# Nanobody designs against a gamma-butyrobetaine hydroxylase-like domain

The target is the gamma-butyrobetaine hydroxylase-like N-terminal domain-containing protein from Planctomycetia.

Target sequence: MALSLDRIEGTTMTPSAINRHDDIKQLQVVWPDGLDVMVSYRQVRLECHCAHCVDEWTGKPLLDPDTVPLDVAIEKLELRGNYAIKISWTDGHDTGLYTWTRLAEITRNDDSSTI

Starting nanobody, numbered sequentially along the chain: QVQLVESGGGPVEAGGSLRLSCAASGRTDYILEMAWFRQAPGKEREFLSVLDWGDGSTSIADSVKGRFTMSRDPAKITVYLQMNGLKPEDTAVYYCAANRFKVSDDGGTIKRKWDWGQGTQVTVSS

The predicted pose of the binder on its target:
């Protein structure tokens, strides 16, 4: 019975499911505590922390939000080990690695009600 | 796919102890969690314990808390269920399970998938 998986809250947080909704351009992330979050592809793209988007030594943003199309979408979604997904975007950006910690930062904060 | 083999079941008198083992093989590099369940005759399968393979932390169902303990040997890719103070109502088939991520054929869904062992019988007599 999968109901007991809710009891592992408070350990390393790993998603229960990640689903593409290409028709509405949203990524769904389901967490073991029952949280089920829809986040827009554009928001996820803008939150990329790869070395092309954020200076890895200073933390300074390198990505200009105006270069990201309003209709940006996922070209390919890949699982990387047990720790992350990699997303290839329709704007040609394909270096985006999102760890479970990064996905939690994007999806689990209380102000993620933005559209 | 993960293959799971349980062992250590058998008859035991009430008040006694047993230690169940579950050895994993196959795609074990991708295991997220391992768990113990049991199923008594005529009842639904009951969750007992889960272990996070990354950090070794465990959670135990309230129904067996204080009597059952889960542990692992990471070198053997094996989990254990130590069962103390056994009661006739603990009589069941005990199942080991492991999950890993599965990606759908179209790449649109990533979700956890459980693989199951064949089970080992525990029979507790008065």
């Amino acid at each position: 019975m999968a109901l007991s998986l809710d009891r592992i809250e408070g350990t390393t947080m790993t998603p229960s499911a990640i689903n593409r909704h290409d028709d509405i351009k949203q990524l769904q992330v389901v967490w073991p505590d029952g949280l089920d979050v829809m986040v827009s592809y554009r928001q996820v793209r803008l939150e990329c922390h790869c070395a092309h988007c954020v200076d890895e030594w200073t933390g300074k943003p390198l990505l200009d939000p105006d270069t990201v199309p309003l209709d940006v979408a996922i070209e390919k979604l890949e699982l990387r080990g047990n720790y992350a997904i990699k997303i290839s975007w329709t704007d040609g950006h394909d270096t985006g690695l999102y760890t479970w910690t990064r996905l939690a930062e994007i999806t689990r904060n209380d102000d993620s009600s933005t559209i | 796919q993960v293959q799971l083999v349980e062992s250590g079941g058998g008859p035991v008198e009430a008040g006694g102890s047993l230690r169940l083992s579950c050895a994993a093989s196959g795609r074990t590099d991708y295991i997220l969690e391992m768990a113990w369940f049991r199923q008594a005759p005529g009842k639904e399968r009951e969750f007992l314990s889960v272990l996070d393979w990354g950090d070794g932390s465990t959670s135990i169902a309230d129904s067996v808390k204080g009597r059952f303990t889960m542990s692992r040997d990471p070198a053997k890719i094996t989990v254990y269920l130590q069962m103390n103070g056994l009661k006739p109502e603990d009589t069941a088939v005990y199942y080991c399970a492991a999950n890993r991520f599965k990606v759908s054929d179209d790449g649109g869904t990533i979700k956890r998938k459980w693989d199951w062992g064949q089970g080992t019988q525990v029979t507790v007599s008065s």

The structures and binding effects described here may be plausible, but all are computed and none is measured.

## 1. Asp29Glu/Gly107Asp

Scored against the starting design, Asp29Glu/Gly107Asp is predicted to bind far worse. Originally, Asp29 in CDR1 grazes target Asn82, and Gly107 in CDR3 grazes target Arg20 and Leu77. The variant has no reliable pose, and these faint contacts do not explain the loss. The start remains the working design.

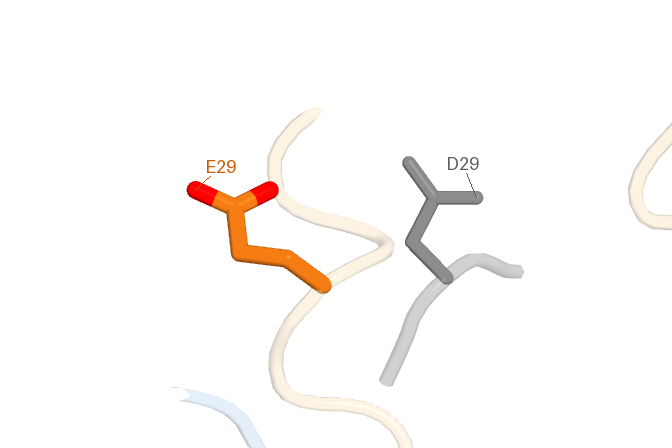
Asp29Glu, with no target residue near enough to draw; close-ups show old side chains in gray, new ones in orange and target residues in blue. Dashes in these pictures mark polar contacts in a single prediction; the text goes by what most predictions agree on, which may be fewer bonds.

## 2. Arg112Thr/Trp114Phe

With Arg112Thr/Trp114Phe introduced, predicted affinity falls sharply. In the working design, CDR3 Arg112 hydrogen-bonds to the backbone of target Thr14 and Pro15 and pairs backbones with Ser16, while Trp114 rests on target Leu5. No dependable complex emerges. Threonine is probably too short to replace arginine's bonds, though the smaller ring at 114 could also contribute. The pair is dropped.

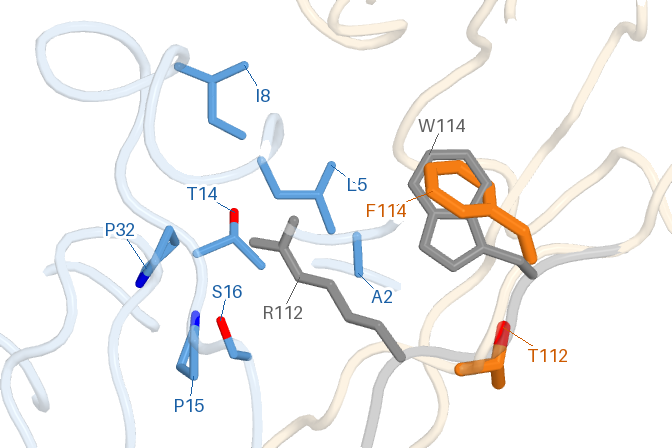
Arg112Thr/Trp114Phe laid onto the earlier pose, with target Leu5, Ile8, Thr14, Pro15 and Ser16.

## 3. Gly108Asn/Ile110Arg

The binder with Gly108Asn/Ile110Arg is expected to bind much less avidly than the working design. In CDR3, Gly108 and Ile110 pair backbones with target Arg20 and Ile18 respectively, and the isoleucine side chain sits against target Leu77 and Leu79. The variant cannot be placed with confidence. Pushing a charge into that hydrophobic patch is the likelier cause, and neither change is kept.

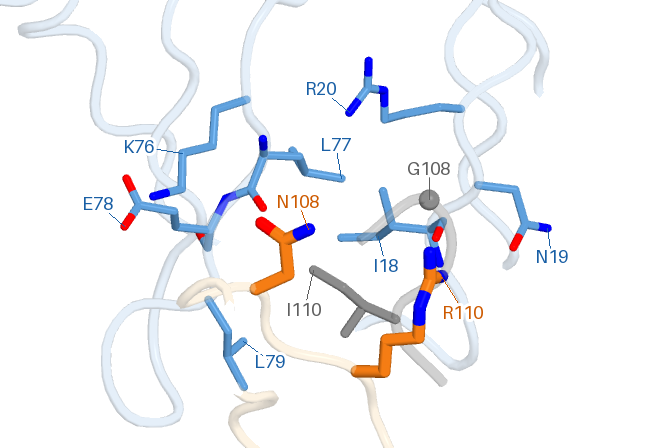
Gly108Asn/Ile110Arg laid onto the earlier pose, with target Ile18, Arg20, Leu77 and Leu79.

## 4. Phe101Trp/Arg112His

Following Phe101Trp/Arg112His, the modelled complex shows severely impaired binding. CDR3 Phe101 normally nestles against target Thr14, Leu79 and Trp100, but the variant's pose is uncertain. Tryptophan may crowd this site, and histidine lacks the reach and steady charge of Arg112. Either could be responsible, and the working design stands.

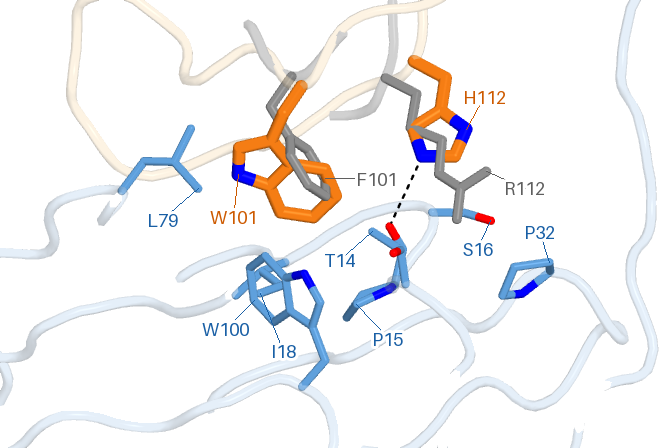
Phe101Trp/Arg112His with target Thr14, Pro15, Ser16, Leu79 and Trp100.

## 5. Glu33Phe/Gly108Gln

The Glu33Phe/Gly108Gln variant's predicted affinity increases. Gln108 keeps the backbone bond to target Arg20 and adds side-chain packing that glycine cannot offer. In CDR1, Glu33 brushes target Leu5, whereas Phe33 brushes target Ile8, so removing a charge from these nonpolar surroundings may also help.

Binder Tyr30 gains contact with target Leu79, and framework Phe47 with target Leu3 and Ile8, although binder Thr109 loses its hydrogen bond to target Asn19. The two changes share the credit, and this becomes the working design.

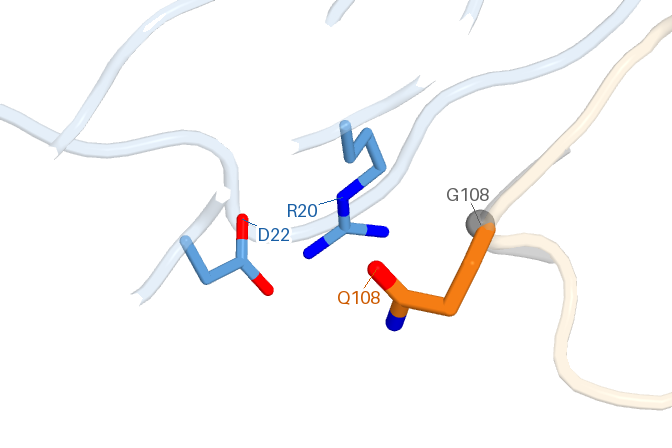
Gly108Gln with target Arg20 and Asp22.

## 6. Asp29Asn/Gly107Tyr

Computed affinity after Asp29Asn/Gly107Tyr stands far below that of the working design. There, Asp29 pairs backbones with target Asn82, and Gly107 skims target Arg20 and Leu77. The variant yields no trustworthy pose. Asparagine preserves the size of residue 29, so a bulky ring in place of glycine seems more suspect, though this is not isolated. Both are discarded.

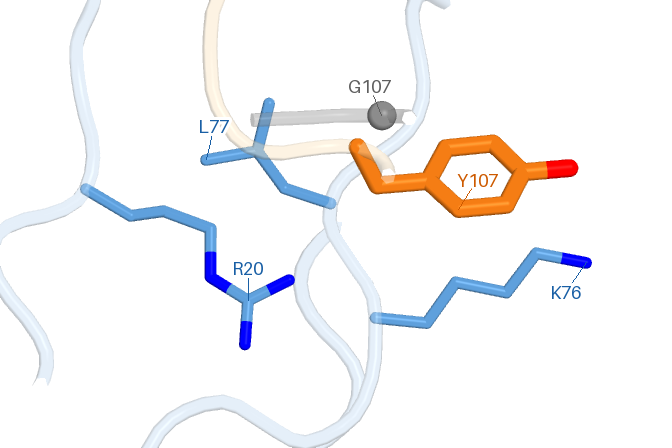
Gly107Tyr with target Arg20, Lys76 and Leu77.

## 7. Thr109Asn/Trp114Phe

When Thr109Asn/Trp114Phe is scored against the working design, its predicted binding is about equivalent. In CDR3, Asn109 keeps threonine's contact with target Asn19 and adds a hydrogen bond to it. Phe114 holds target Leu5 but loses tryptophan's contact with Ile8. The effects may cancel or both be small, and neither change is adopted. Phenylalanine's acceptability here points to Arg112Thr as the main problem in design 2.

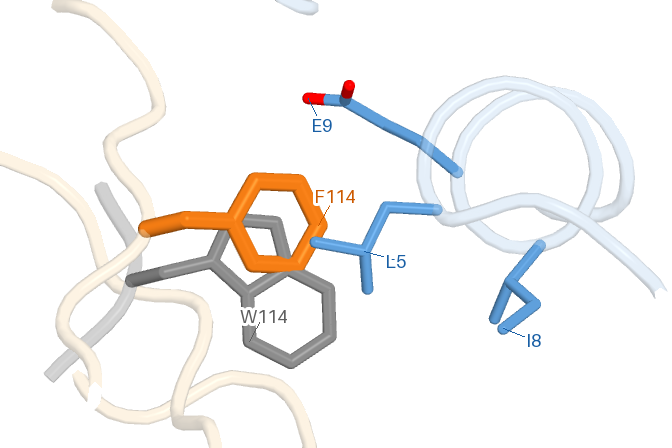
Trp114Phe with target Leu5, Ile8 and Glu9.

## 8. Val50Ala/Ser57Ala

With Val50Ala/Ser57Ala introduced in CDR2, predicted affinity holds roughly steady. Ala50 touches target Ile8 as valine does, and residue 57 has no lasting target contact in either form. Neither side chain appears to carry much of the interface. The working design is unchanged.

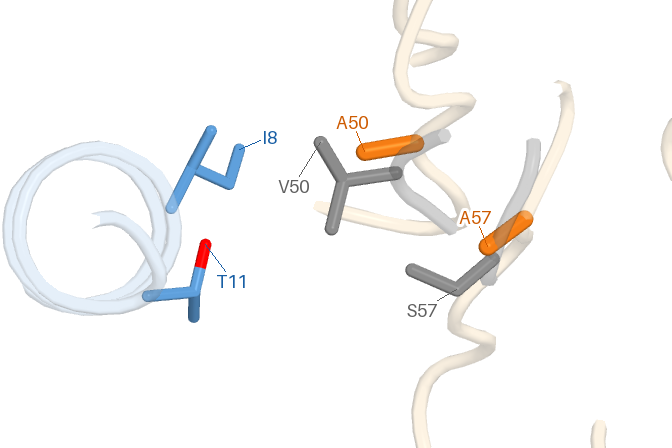
Val50Ala/Ser57Ala with target Ile8 and Thr11.

## 9. Tyr30Lys/Ile110Leu

The binder with Tyr30Lys/Ile110Leu should, by prediction, bind less avidly. In CDR1, Lys30 retains tyrosine's contact with target Leu79 but not Gly81. Leu110 preserves isoleucine's interactions and adds packing against target Ile18.

Elsewhere, binder Phe101 gains target Pro15 but loses Asn82, while binder Val103 and Phe47 lose target Leu79 and Leu3 respectively. Giving up the flat ring at 30 or reshaping 110 may loosen the surrounding fit. The pair is not kept.

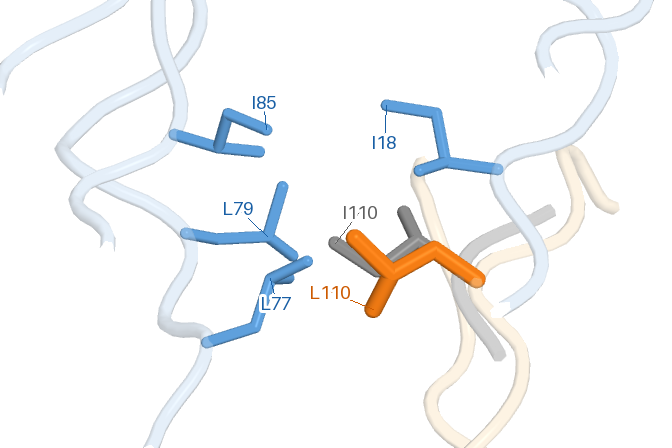
Ile110Leu with target Ile18, Leu77, Leu79 and Ile85.

## 10. Asp29His/Val103Trp

Following Asp29His/Val103Trp, the complex shows weaker predicted binding. His29 loses the backbone bond to target Asn82 and only grazes it and Gly81. In CDR3, Trp103 lies against target Leu77, where valine meets Leu79.

Binder Thr109 regains its bond to target Asn19, but binder Phe101 and Gln108 lose packing with target Asn82 and Arg20 respectively. The broken CDR1 bond or tryptophan's bulk could account for the decline. The working design stays.

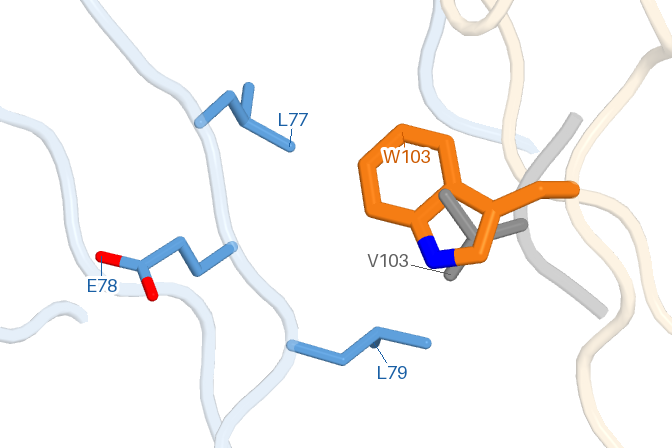
Val103Trp with target Leu77, Glu78 and Leu79.

## 11. Ile31Ser/Gln108Asn

The Ile31Ser/Gln108Asn variant's computed affinity decreases. In CDR1, Ser31 gives up isoleucine's backbone hydrogen bond to target Asn82. Asn108 still pairs backbones with target Arg20 but no longer lies against it, plausibly because it is one carbon shorter than glutamine. Binder Phe101, Thr109 and Arg112 also shed packing contacts. Both loops appear loosened, and the changes are set aside.

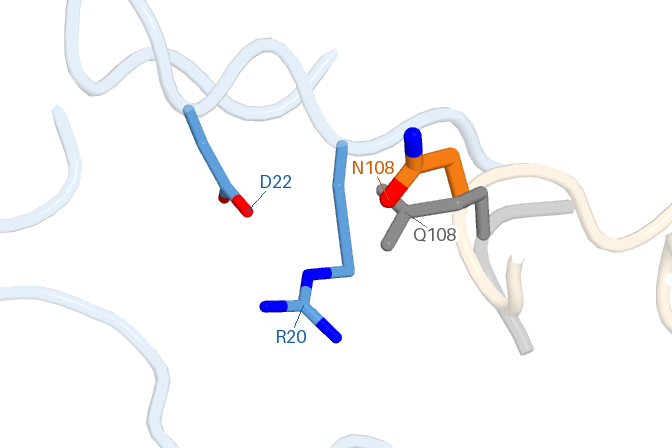
Gln108Asn with target Arg20 and Asp22.

## 12. Asp29Tyr/Gly107Asp

Predicted affinity after Asp29Tyr/Gly107Asp stands below that of the working design. Tyr29 leans on target Gly81 instead of bonding to the Asn82 backbone, and Asp107 forms no salt bridge with target Arg20, merely brushing it. Binder Phe101 loses target Asn82, and binder Arg112 its bond to target Pro15. As in design 10, a ring at 29 accompanies a weaker hold around Asn82, though Asp107 may share the blame. Neither is retained.

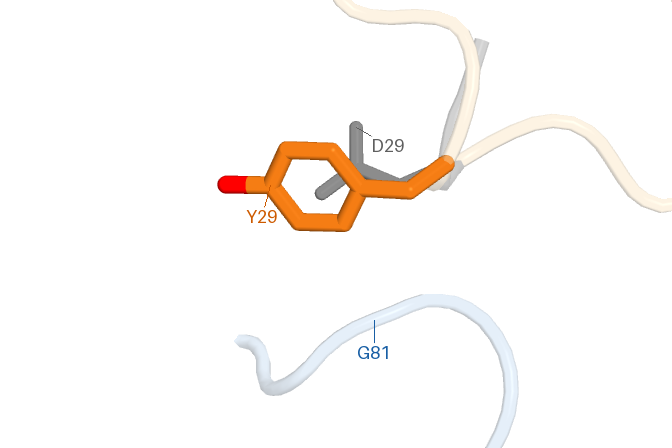
Asp29Tyr with target Gly81.

## 13. Gln108Glu/Thr109Pro

Scored against the working design, Gln108Glu/Thr109Pro is predicted to bind far worse. Gln108 and Thr109 ordinarily lie along target Arg20 and Asn19, but no credible pose is found for the variant. Proline could distort the stretch of CDR3 that pairs with this target strand, and glutamate may be repelled by nearby target Asp22. The pair is dropped.

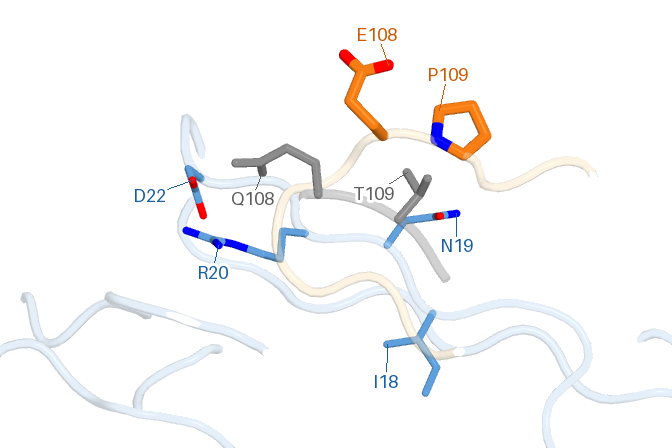
Gln108Glu/Thr109Pro laid onto the earlier pose, with target Ile18, Asn19, Arg20 and Asp22.

## 14. Phe33Asp/Arg112Asn

With Phe33Asp/Arg112Asn introduced, modelled affinity falls steeply, and the binder has no well-defined placement. Asp33 restores a negative charge where phenylalanine brushes target Ile8. Like threonine and histidine, asparagine at 112 probably cannot reproduce arginine's bonds to the backbone of target Thr14 and Pro15. Both changes are discarded.

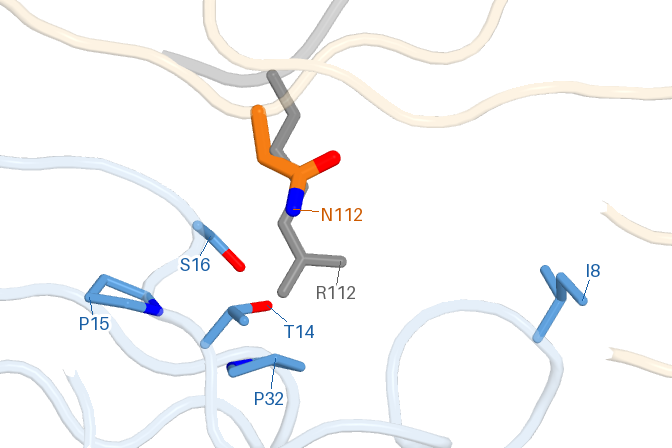
Arg112Asn with target Ile8, Thr14, Pro15 and Ser16.

## 15. Phe101Leu/Lys111Gly

The binder with Phe101Leu/Lys111Gly is expected to bind more avidly than the working design. Leu101 keeps phenylalanine's contacts with target Thr14, Leu79 and Asn82 but loses Trp100. CDR3 Gly111, like the lysine, only skims target Ser16 and Ala17.

Binder Gly107 gains a backbone hydrogen bond to target Arg20, and binder Ile110 now rests on target Ile18. In exchange, binder Arg112 loses its backbone pairing with target Ser16, and binder Leu32 and Trp116 lose packing. Smaller side chains may let CDR3 settle more comfortably along the strand. This becomes the working design.

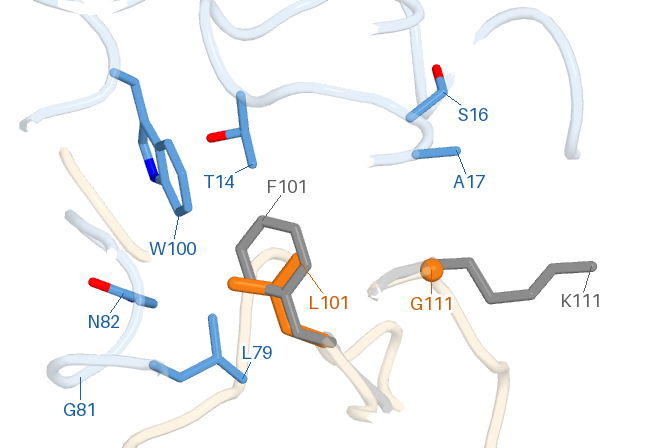
Phe101Leu/Lys111Gly with target Thr14, Ser16, Ala17, Leu79, Asn82 and Trp100.

## 16. Leu32Tyr/Ser59Thr

Following Leu32Tyr/Ser59Thr, the complex shows greatly impaired predicted binding. In CDR1, Tyr32 keeps leucine's contact with target Thr14 and adds packing and hydrogen bonds with target Trp100 and Asn82. In CDR2, Thr59 loses serine's faint contact with target Leu3. Binder Leu101 trades target Asn82 for Trp100, and binder Arg112 pairs with target Ser16 again.

The contacts look richer and do not explain the result, although tyrosine might strain the site it shares with Leu101. The working design stands.

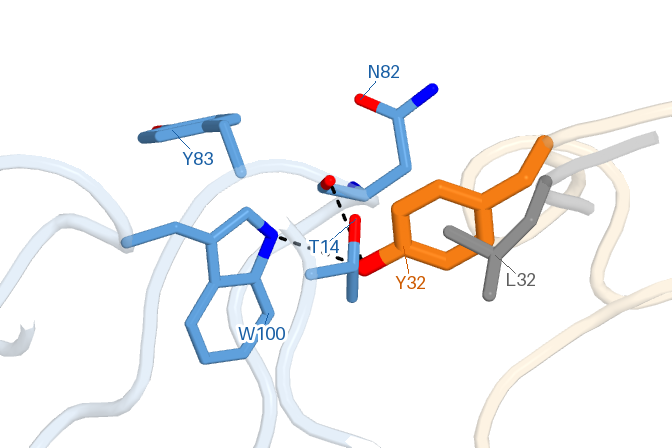
Leu32Tyr with target Thr14, Asn82, Tyr83 and Trp100.

## 17. Asp52Arg/Val103Leu

The Asp52Arg/Val103Leu variant's predicted affinity increases. In CDR2, Asp52 hardly reaches target Thr11 and Thr12, whereas Arg52 lies against target Ile8 and hydrogen-bonds to the backbone of Ile8 and Glu9. A long, positive donor plausibly suits this loop better than a short acid.

Leu103 moves from target Leu79 to Leu77, as Trp103 does in design 10, so that shift alone seems not to decide the outcome. Binder Leu101 recovers target Trp100, and binder Phe33, Phe37 and Phe47 rearrange their contacts near the target's N-terminus. Both changes enter the working design.

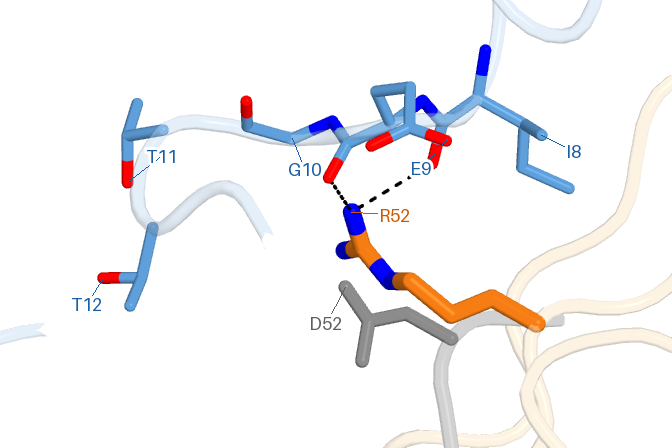
Asp52Arg with target Ile8, Glu9, Gly10, Thr11 and Thr12.

## 18. Ile31Pro/Ile110Asn

Computed affinity after Ile31Pro/Ile110Asn stands far below that of the working design, and no reliable pose remains. Proline could disturb the backbone bond from residue 31 to target Asn82. Asn110 puts a polar group against target Ile18, Leu77 and Leu79, echoing the mismatch suspected for arginine in design 3. Neither change is kept.

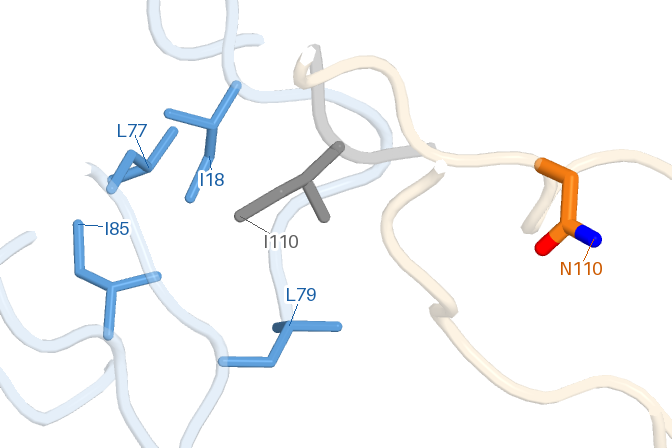
Ile31Pro/Ile110Asn at position 110, laid onto the earlier pose, with target Ile18, Leu77, Leu79 and Ile85.

## The final design

Design 17 is the best overall, carrying Glu33Phe/Asp52Arg/Phe101Leu/Val103Leu/Gly108Gln/Lys111Gly. It is predicted to bind far better than the start, with a confidently modelled interface.

Final sequence: QVQLVESGGGPVEAGGSLRLSCAASGRTDYILFMAWFRQAPGKEREFLSVLRWGDGSTSIADSVKGRFTMSRDPAKITVYLQMNGLKPEDTAVYYCAANRLKLSDDGQTIGRKWDWGQGTQVTVSS

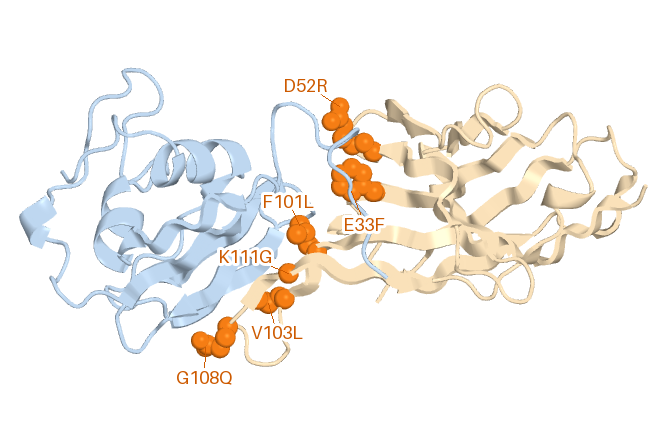
The final complex, with the target in pale blue, the binder in pale orange and side chains that differ from the start as orange spheres.

## What this target wants from a binder

Because every change comes paired, preferences at single positions are inferences. The predictions favor a CDR3 whose backbone bonds to target Ile18 and Arg20, with glycine at binder positions 107 and 111 and glutamine at 108. Aliphatic side chains at 101, 103 and 110 suit the hydrophobic surface formed by target Ile18, Leu77, Leu79 and Trp100.

They also favor arginine at binder positions 52 and 112, where it reaches the backbone of target Ile8 and Glu9, and Thr14 and Pro15, respectively. In the final model, Arg112 also forms a salt bridge with target Glu9. CDR1 fares best with Asp29 and Ile31 bonding through their backbones to target Asn82, Tyr30 against target Leu79, and leucine at 32. Aromatic binder residues at 33, 37, 47, 114 and 116 cover the target's nonpolar N-terminal stretch, while 50, 57, 109 and 114 tolerate modest substitutions.

The predictions argue against replacing binder Arg112, placing polar or charged groups at 110, an acid at 33, or proline at 31 or 109. Large rings at 29, 32, 103 and 107, and tryptophan at 101, appear only in designs predicted to bind worse, even where they add contacts.